A binder to the DUF4406 domain-containing protein from Enterococcus faces a chemically mixed site. Helices present aliphatic and aromatic side chains beside charged ones, while neighbouring loops expose backbone groups that give up water when covered. The binder must bury the nonpolar surface without stranding the polar groups.

The target has the sequence: MSPKVVISGSMDFQKEYKELVQSFESKGCVVIDYPKLSNNLAEEYPIILSNYFRNIEAADIFYLFNKEKNEMPGYIGAASFSELAYAVSQNLIHDKQIEIILAERPAENVPCSPEVKLWLQYEWLKIDNETDRF

The starting design, a 69-residue helical minibinder, is: SFSDLSREDRIRYLVAIFVFLQAAREYGRRPTAEDVLRYLRDSNDRKDRAIFAAFRSNPRFQELLRRLQ

Predicted complex (target, then binder):
Amino acid sequence: MSPKVVISGSMDFQKEYKELVQSFESKGCVVIDYPKLSNNLAEEYPIILSNYFRNIEAADIFYLFNKEKNEMPGYIGAASFSELAYAVSQNLIHDKQIEIILAERPAENVPCSPEVKLWLQYEWLKIDNETDRF
Amino acid sequence: SFSDLSREDRIRYLVAIFVFLQAAREYGRRPTAEDVLRYLRDSNDRKDRAIFAAFRSNPRFQELLRRLQ
Repeated sequence: MSPKVVISGSMDFQKEYKELVQSFESKGCVVIDYPKLSNNLAEEYPIILSNYFRNIEAADIFYLFNKEKNEMPGYIGAASFSELAYAVSQNLIHDKQIEIILAERPAENVPCSPEVKLWLQYEWLKIDNETDRF
Repeated sequence: SFSDLSREDRIRYLVAIFVFLQAAREYGRRPTAEDVLRYLRDSNDRKDRAIFAAFRSNPRFQELLRRLQ
């Protein structure tokens, strides 16, 4: 069974997500979701988000592509923080073993960095290391 | 109770909690529900703006923001 991957992050990184999908697939993974643009986000987003959370529940790997944005290295926005927290909750509450990976350690000016720092200390998350990736 | 809610309503509650925390960190104080909605509306993050556009009038989302404020 191929590992199932969910990619999280800003919608700004569409080119990078296509490259990430190819990278995961070259290693035998299946990417089941990633941040996509829509022509009608206001109408579609409740369903998109519900499907996204369902895909997190099914994931073997949750990969947050938290590259720099808004002058914040390791940027995590409010929406992506809720998605990250949901992945963590699946392991803590439902005894799942989702591998939760951040592309970068968030800088101190990222609003959720205090929580993410603790979660890294608890080893609930890890920072991407290309040599260890699957 | 939370367990009686639909999946969609549980997601709205979870999103409200974490966007509230982010807004609180950004403002450096406890935000009002209106502060959180304004934070989402004016965000430089398209996902946050999508939450605003989709959820701003949702009763469950508004209810939880009011409880948190």

All structures and effects described here are computed predictions, not measurements. Each round makes one replacement in the baseline, the best binder so far, and only improvements are carried forward.

## Round 1: position 7

R to F at position 7, in the first helix, is predicted to enhance affinity. Arginine forms a salt bridge with target E57 but lies against the like-charged R54. Phenylalanine gives up the bridge and packs against target S50, F53 and R54. Less repulsion and broader packing probably explain the gain, and F7 enters the baseline.

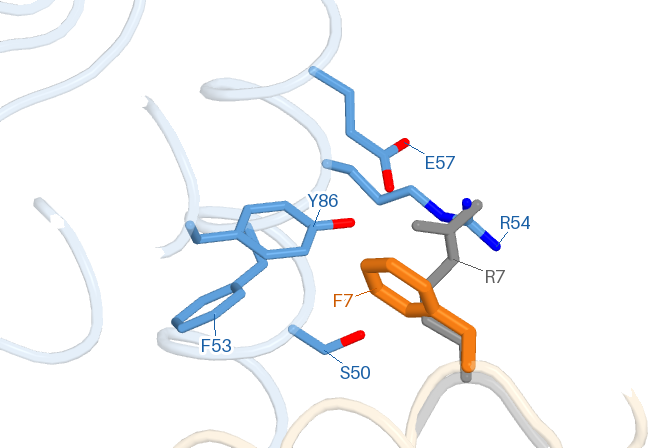
R to F at position 7, with the old side chain gray, the new one orange and target residues, including S50, F53, R54 and E57, blue. Dashes in these pictures mark polar contacts in a single prediction; the text counts only contacts that most of the models share.

## Round 2: position 50

With A to E at position 50, predicted binding falls far behind the baseline. This third-helix alanine rests on target L41 and Y45. The variant cannot be placed reliably, perhaps because a larger, charged group suits that nonpolar patch poorly.

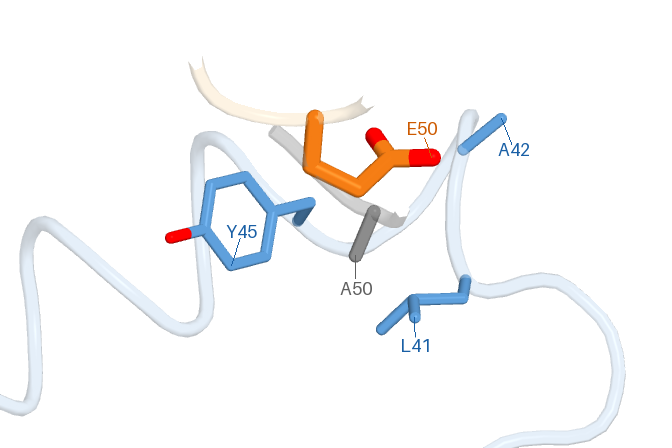
A to E at position 50, beside target L41, A42 and Y45.

## Round 3: position 48

Modelled with the target, the variant carrying D to Y at position 48 seems a much weaker binder. The aspartate, in the third helix, hydrogen-bonds to the backbone of target A79. Tyrosine yields no dependable complex, and may be too bulky to approach that backbone.

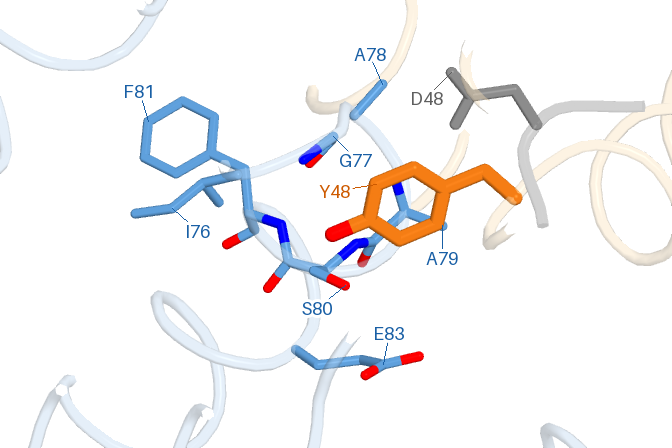
D to Y at position 48, superimposed on the earlier pose near target A78, A79 and S80.

## Round 4: position 46

Should R to F at position 46 be made, recognition is expected to deteriorate sharply. Both side chains reach target M11, L37 and L41 from the third helix, so local packing does not explain the drop. Contacts lapse elsewhere, however, including the bond from binder D48 to target A79.

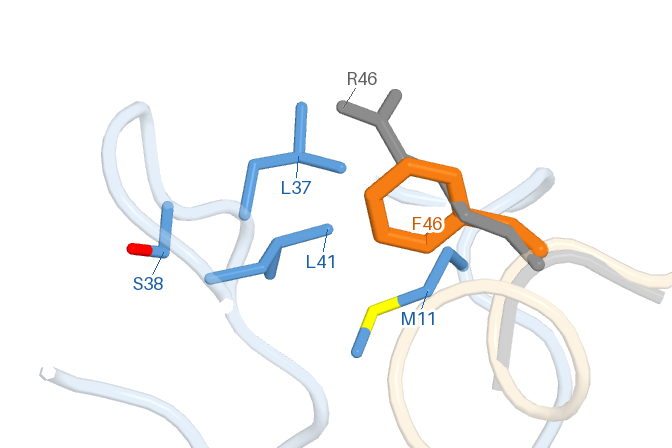
R to F at position 46, with target M11, L37 and L41.

## Round 5: position 7

As for F to I at position 7, the design ends up with weaker predicted binding. Isoleucine retains target F53 and R54 but loses S50, suggesting that the ring's reach matters. New salt bridges, from binder E8 and R10 to target R54 and E57 respectively, do not compensate.

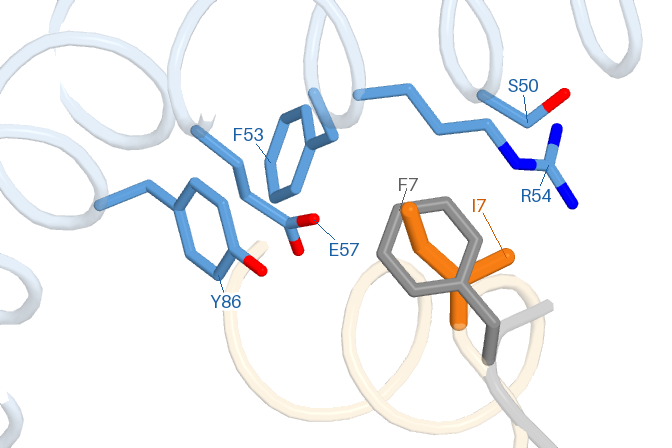
F to I at position 7, facing target S50, F53 and R54.

## Round 6: position 26

E to L at position 26 is predicted to be roughly affinity-neutral. The first-helix glutamate only grazes target P111, whereas leucine settles against it. Binder R46 gains a salt bridge to target D12 while binder D48 loses its backbone bond, and these changes may cancel.

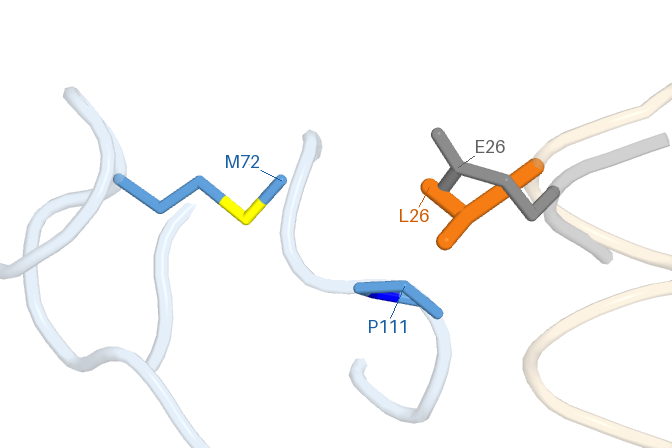
E to L at position 26, near target M72 and P111.

## Round 7: position 45

Computed binding after D to Y at position 45 trails the baseline by a wide margin. This loop aspartate lies against target Y75 and hydrogen-bonds to it. The variant's placement is uncertain, suggesting that a large ring cannot stand in for the compact carboxylate.

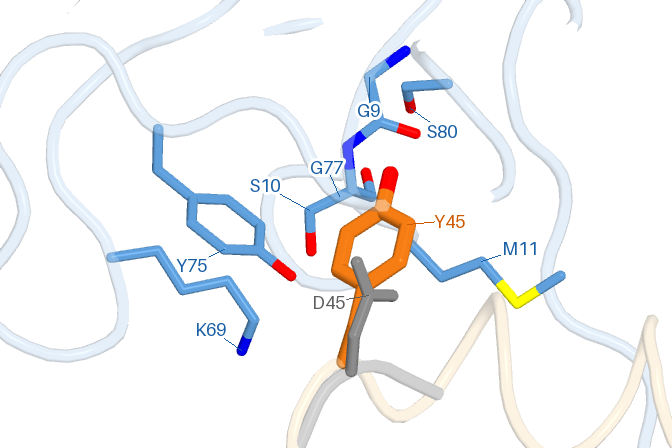
D to Y at position 45, overlaid on the earlier pose beside target K69 and Y75.

## Round 8: position 15

V to N at position 15 gives, in the model, an apparently far weaker binder. The first-helix valine skims target L49 and S82, as does asparagine, which also brushes A79. Binder D48 loses its backbone bond. These small shifts explain little, though burying an unpaired amide could be costly.

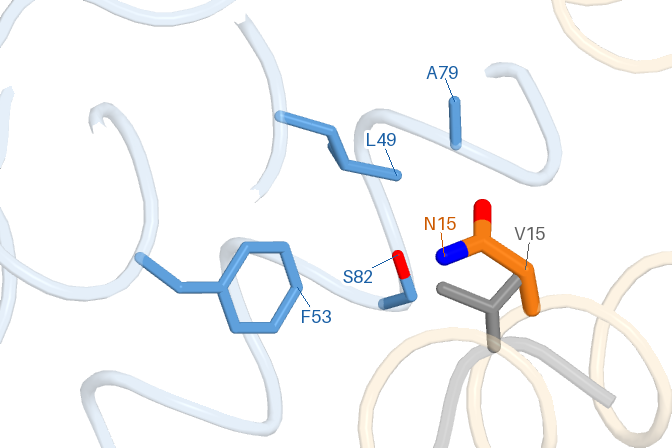
V to N at position 15, with target L49, A79 and S82.

## Round 9: position 7

If F to M at position 7 is made, recognition is predicted to decline. Like isoleucine, methionine meets target F53 and R54 but misses S50. Hydrophobicity alone therefore seems insufficient here, and the broad, flat ring probably fits better.

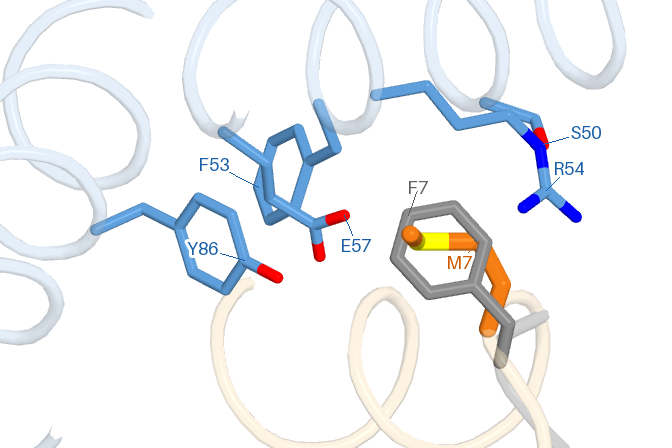
F to M at position 7, against target S50, F53 and R54.

## Round 10: position 51

With I to F at position 51, the design ends up binding worse in the prediction. Isoleucine, in the third helix, touches target A79, whereas phenylalanine leans on target Y45 and L49. Binder R46 also parts from target L41, so the ring may displace the helix.

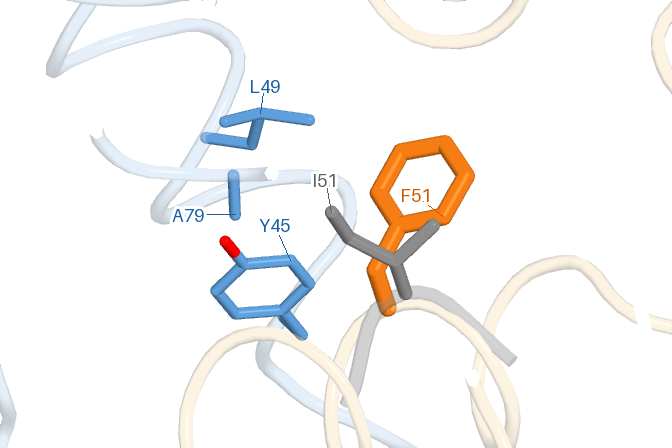
I to F at position 51, among target Y45, L49 and A79.

## Round 11: position 15

V to W at position 15 is computed to be strongly affinity-reducing. Valine's light contact with target L49 and S82 might suggest spare room, yet tryptophan leaves no credible arrangement of the complex. Together with the asparagine result, this points to a need for a small nonpolar residue.

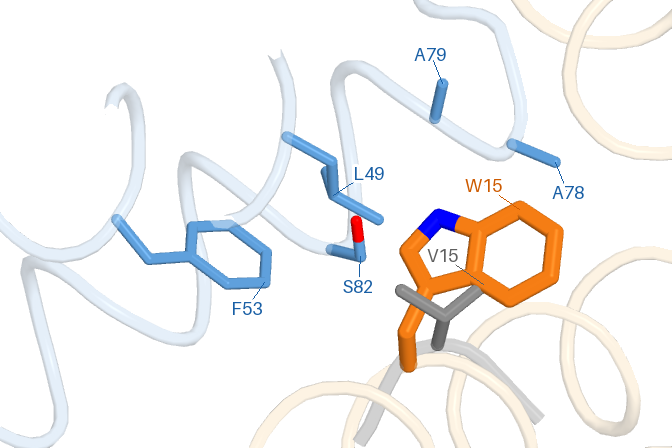
V to W at position 15, near target L49, F53 and S82.

## Round 12: position 22

Predicted binding with Q to H at position 22 surpasses that of the baseline. The first-helix glutamine hydrogen-bonds to the backbone of target G77 and contacts A78, F81 and P111. Histidine bonds instead to the backbone of target I76 and A78, and extends the packing to G77 and C112. Its rigid polar ring plausibly fills this recess better, and H22 joins F7 in the baseline.

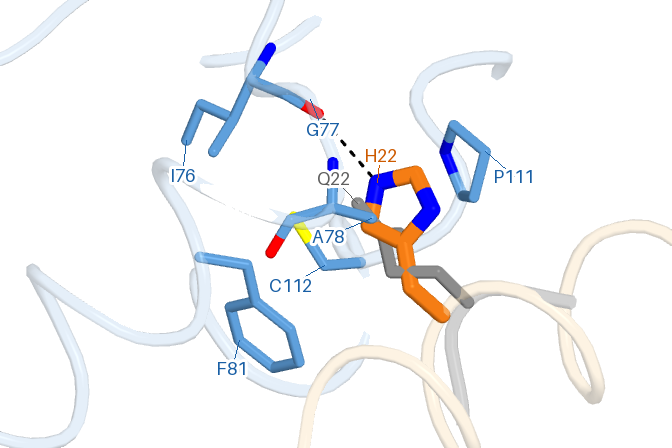
Q to H at position 22, with target I76, G77, A78, F81, P111 and C112.

## Round 13: position 54

Modelled in the complex, A to M at position 54 seems to make no difference to binding. The third-helix alanine sits on target P46, and methionine also reaches L49. Binder F55 loses that same leucine, so one contact apparently just replaces another.

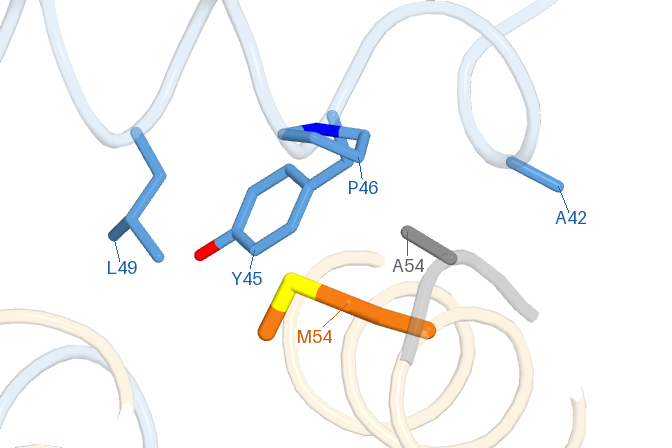
A to M at position 54, beside target P46 and L49.

## Round 14: position 46

Should R to W at position 46 be made, predicted recognition deteriorates severely. Arginine lies along target M11, L37 and L41, while the variant has no trustworthy placement. Since both aromatic replacements fare badly, arginine's flexibility or charge probably matters.

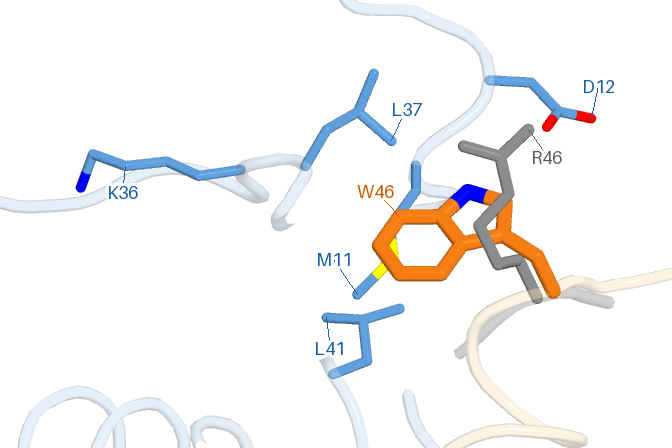
R to W at position 46, laid over the earlier pose near target M11, D12, L37 and L41.

## Round 15: position 11

As for I to M at position 11, computed binding ends up weaker. The first-helix isoleucine covers target L49, S50 and F53. Methionine keeps F53 but trades the others for target Y86, suggesting that the branched shape fits this surface more closely.

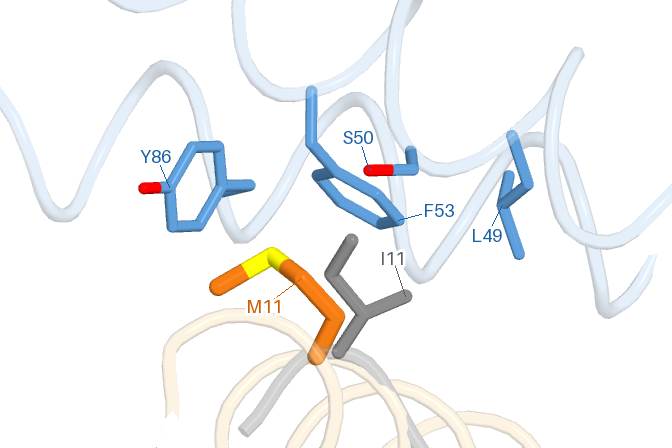
I to M at position 11, with target L49, S50, F53 and Y86.

## Round 16: position 22

H to S at position 22 is predicted to reduce affinity greatly. Of histidine's contacts, serine preserves only the packing against target A78. It is presumably too short to reach the backbone partners or fill the recess.

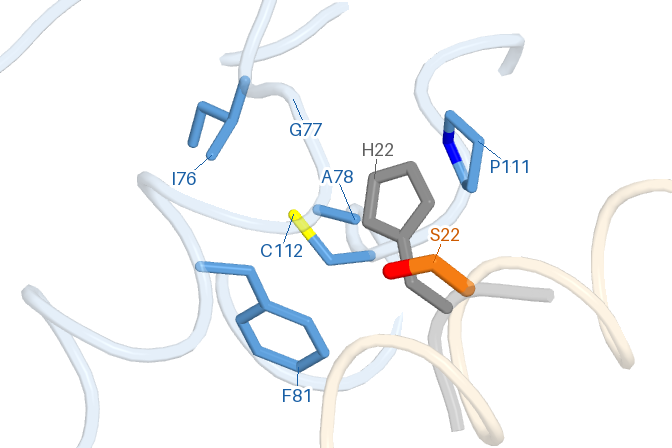
H to S at position 22, facing target I76, A78, F81 and P111.

## Round 17: position 57

Modelled binding with S to R at position 57 resembles that of the baseline. Neither residue engages the target consistently from this loop, so the added charge probably stays in solvent.

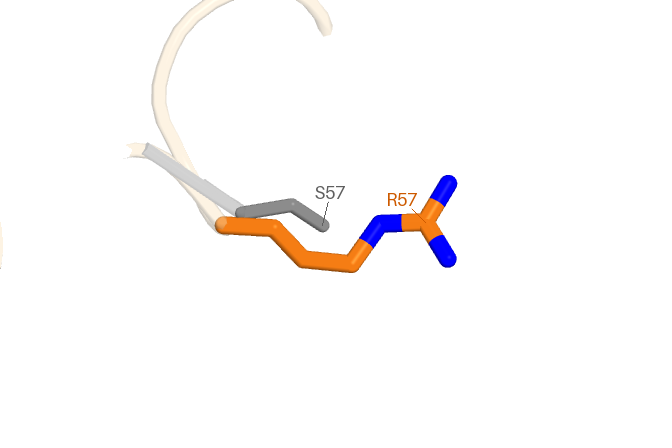
S to R at position 57, with no target residue near enough to show.

## Round 18: position 35

The variant with D to E at position 35 seems, as modelled, no different as a binder. This second-helix position makes no lasting target contact with either residue, and the charge is conserved.

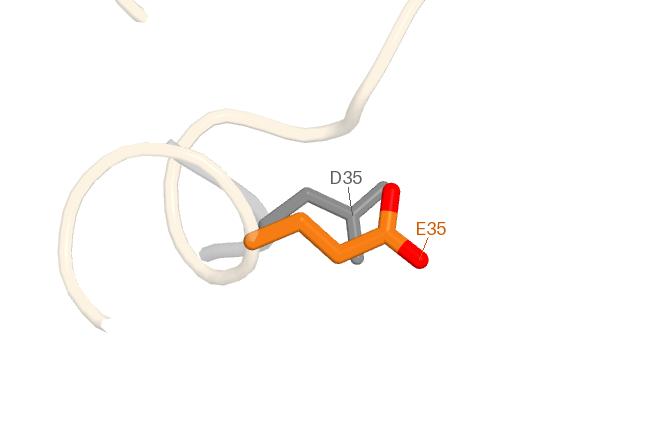
D to E at position 35, with no target residue in drawing range.

## Round 19: position 51

If I to L at position 51 is made, recognition is expected to continue essentially unaltered. Isoleucine in this baseline contacts target Y45, and leucine touches both Y45 and A79. The position apparently accepts a similar aliphatic volume more readily than a ring.

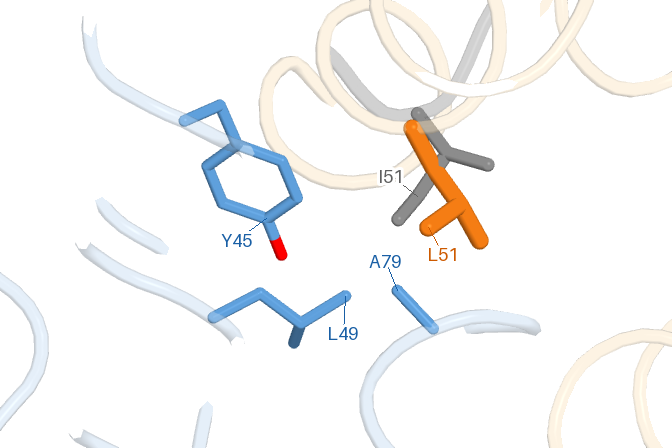
I to L at position 51, near target Y45, L49 and A79.

## What the predictions favor

The best design combines R to F at position 7 with Q to H at position 22. Its interface is confidently modelled, and it is predicted to bind far better than the starting design.

Its sequence is: SFSDLSFEDRIRYLVAIFVFLHAAREYGRRPTAEDVLRYLRDSNDRKDRAIFAAFRSNPRFQELLRRLQ

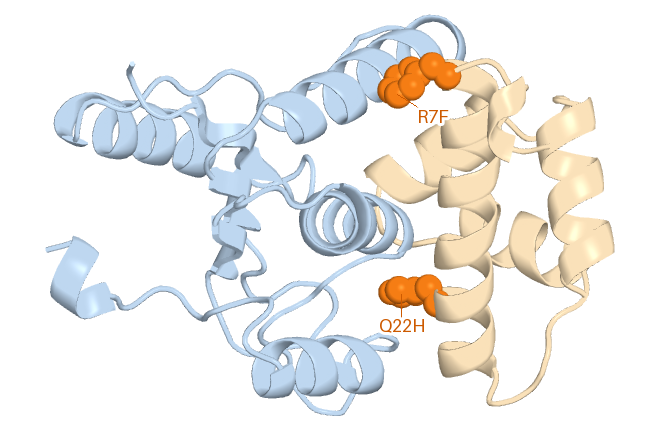
The final complex, with the target pale blue, the binder pale orange and the side chains that differ from the start as orange spheres.

Along the binder's first helix, the predictions favor an aromatic ring at position 7 and branched isoleucine at 11, both against the target helix bearing F53. They also favor a small nonpolar residue at 15, and histidine at 22 to combine packing with hydrogen bonds to the target backbone.

In and just before the third helix, they favor compact aspartates at 45 and 48, arginine at 46, alanine at 50, and isoleucine or leucine at 51. Binder F18, packed against target F81, and binder R25 and K47, paired with target E115 and E83, also appear to carry the interface, although no round tests them.

Positions 26, 35, 54 and 57 tolerate the replacements tried without evident benefit. The predictions argue most strongly against aromatic bulk at 15, 45, 46 and 48, a polar amide at 15, an acidic side chain at 50, and a short one at 22.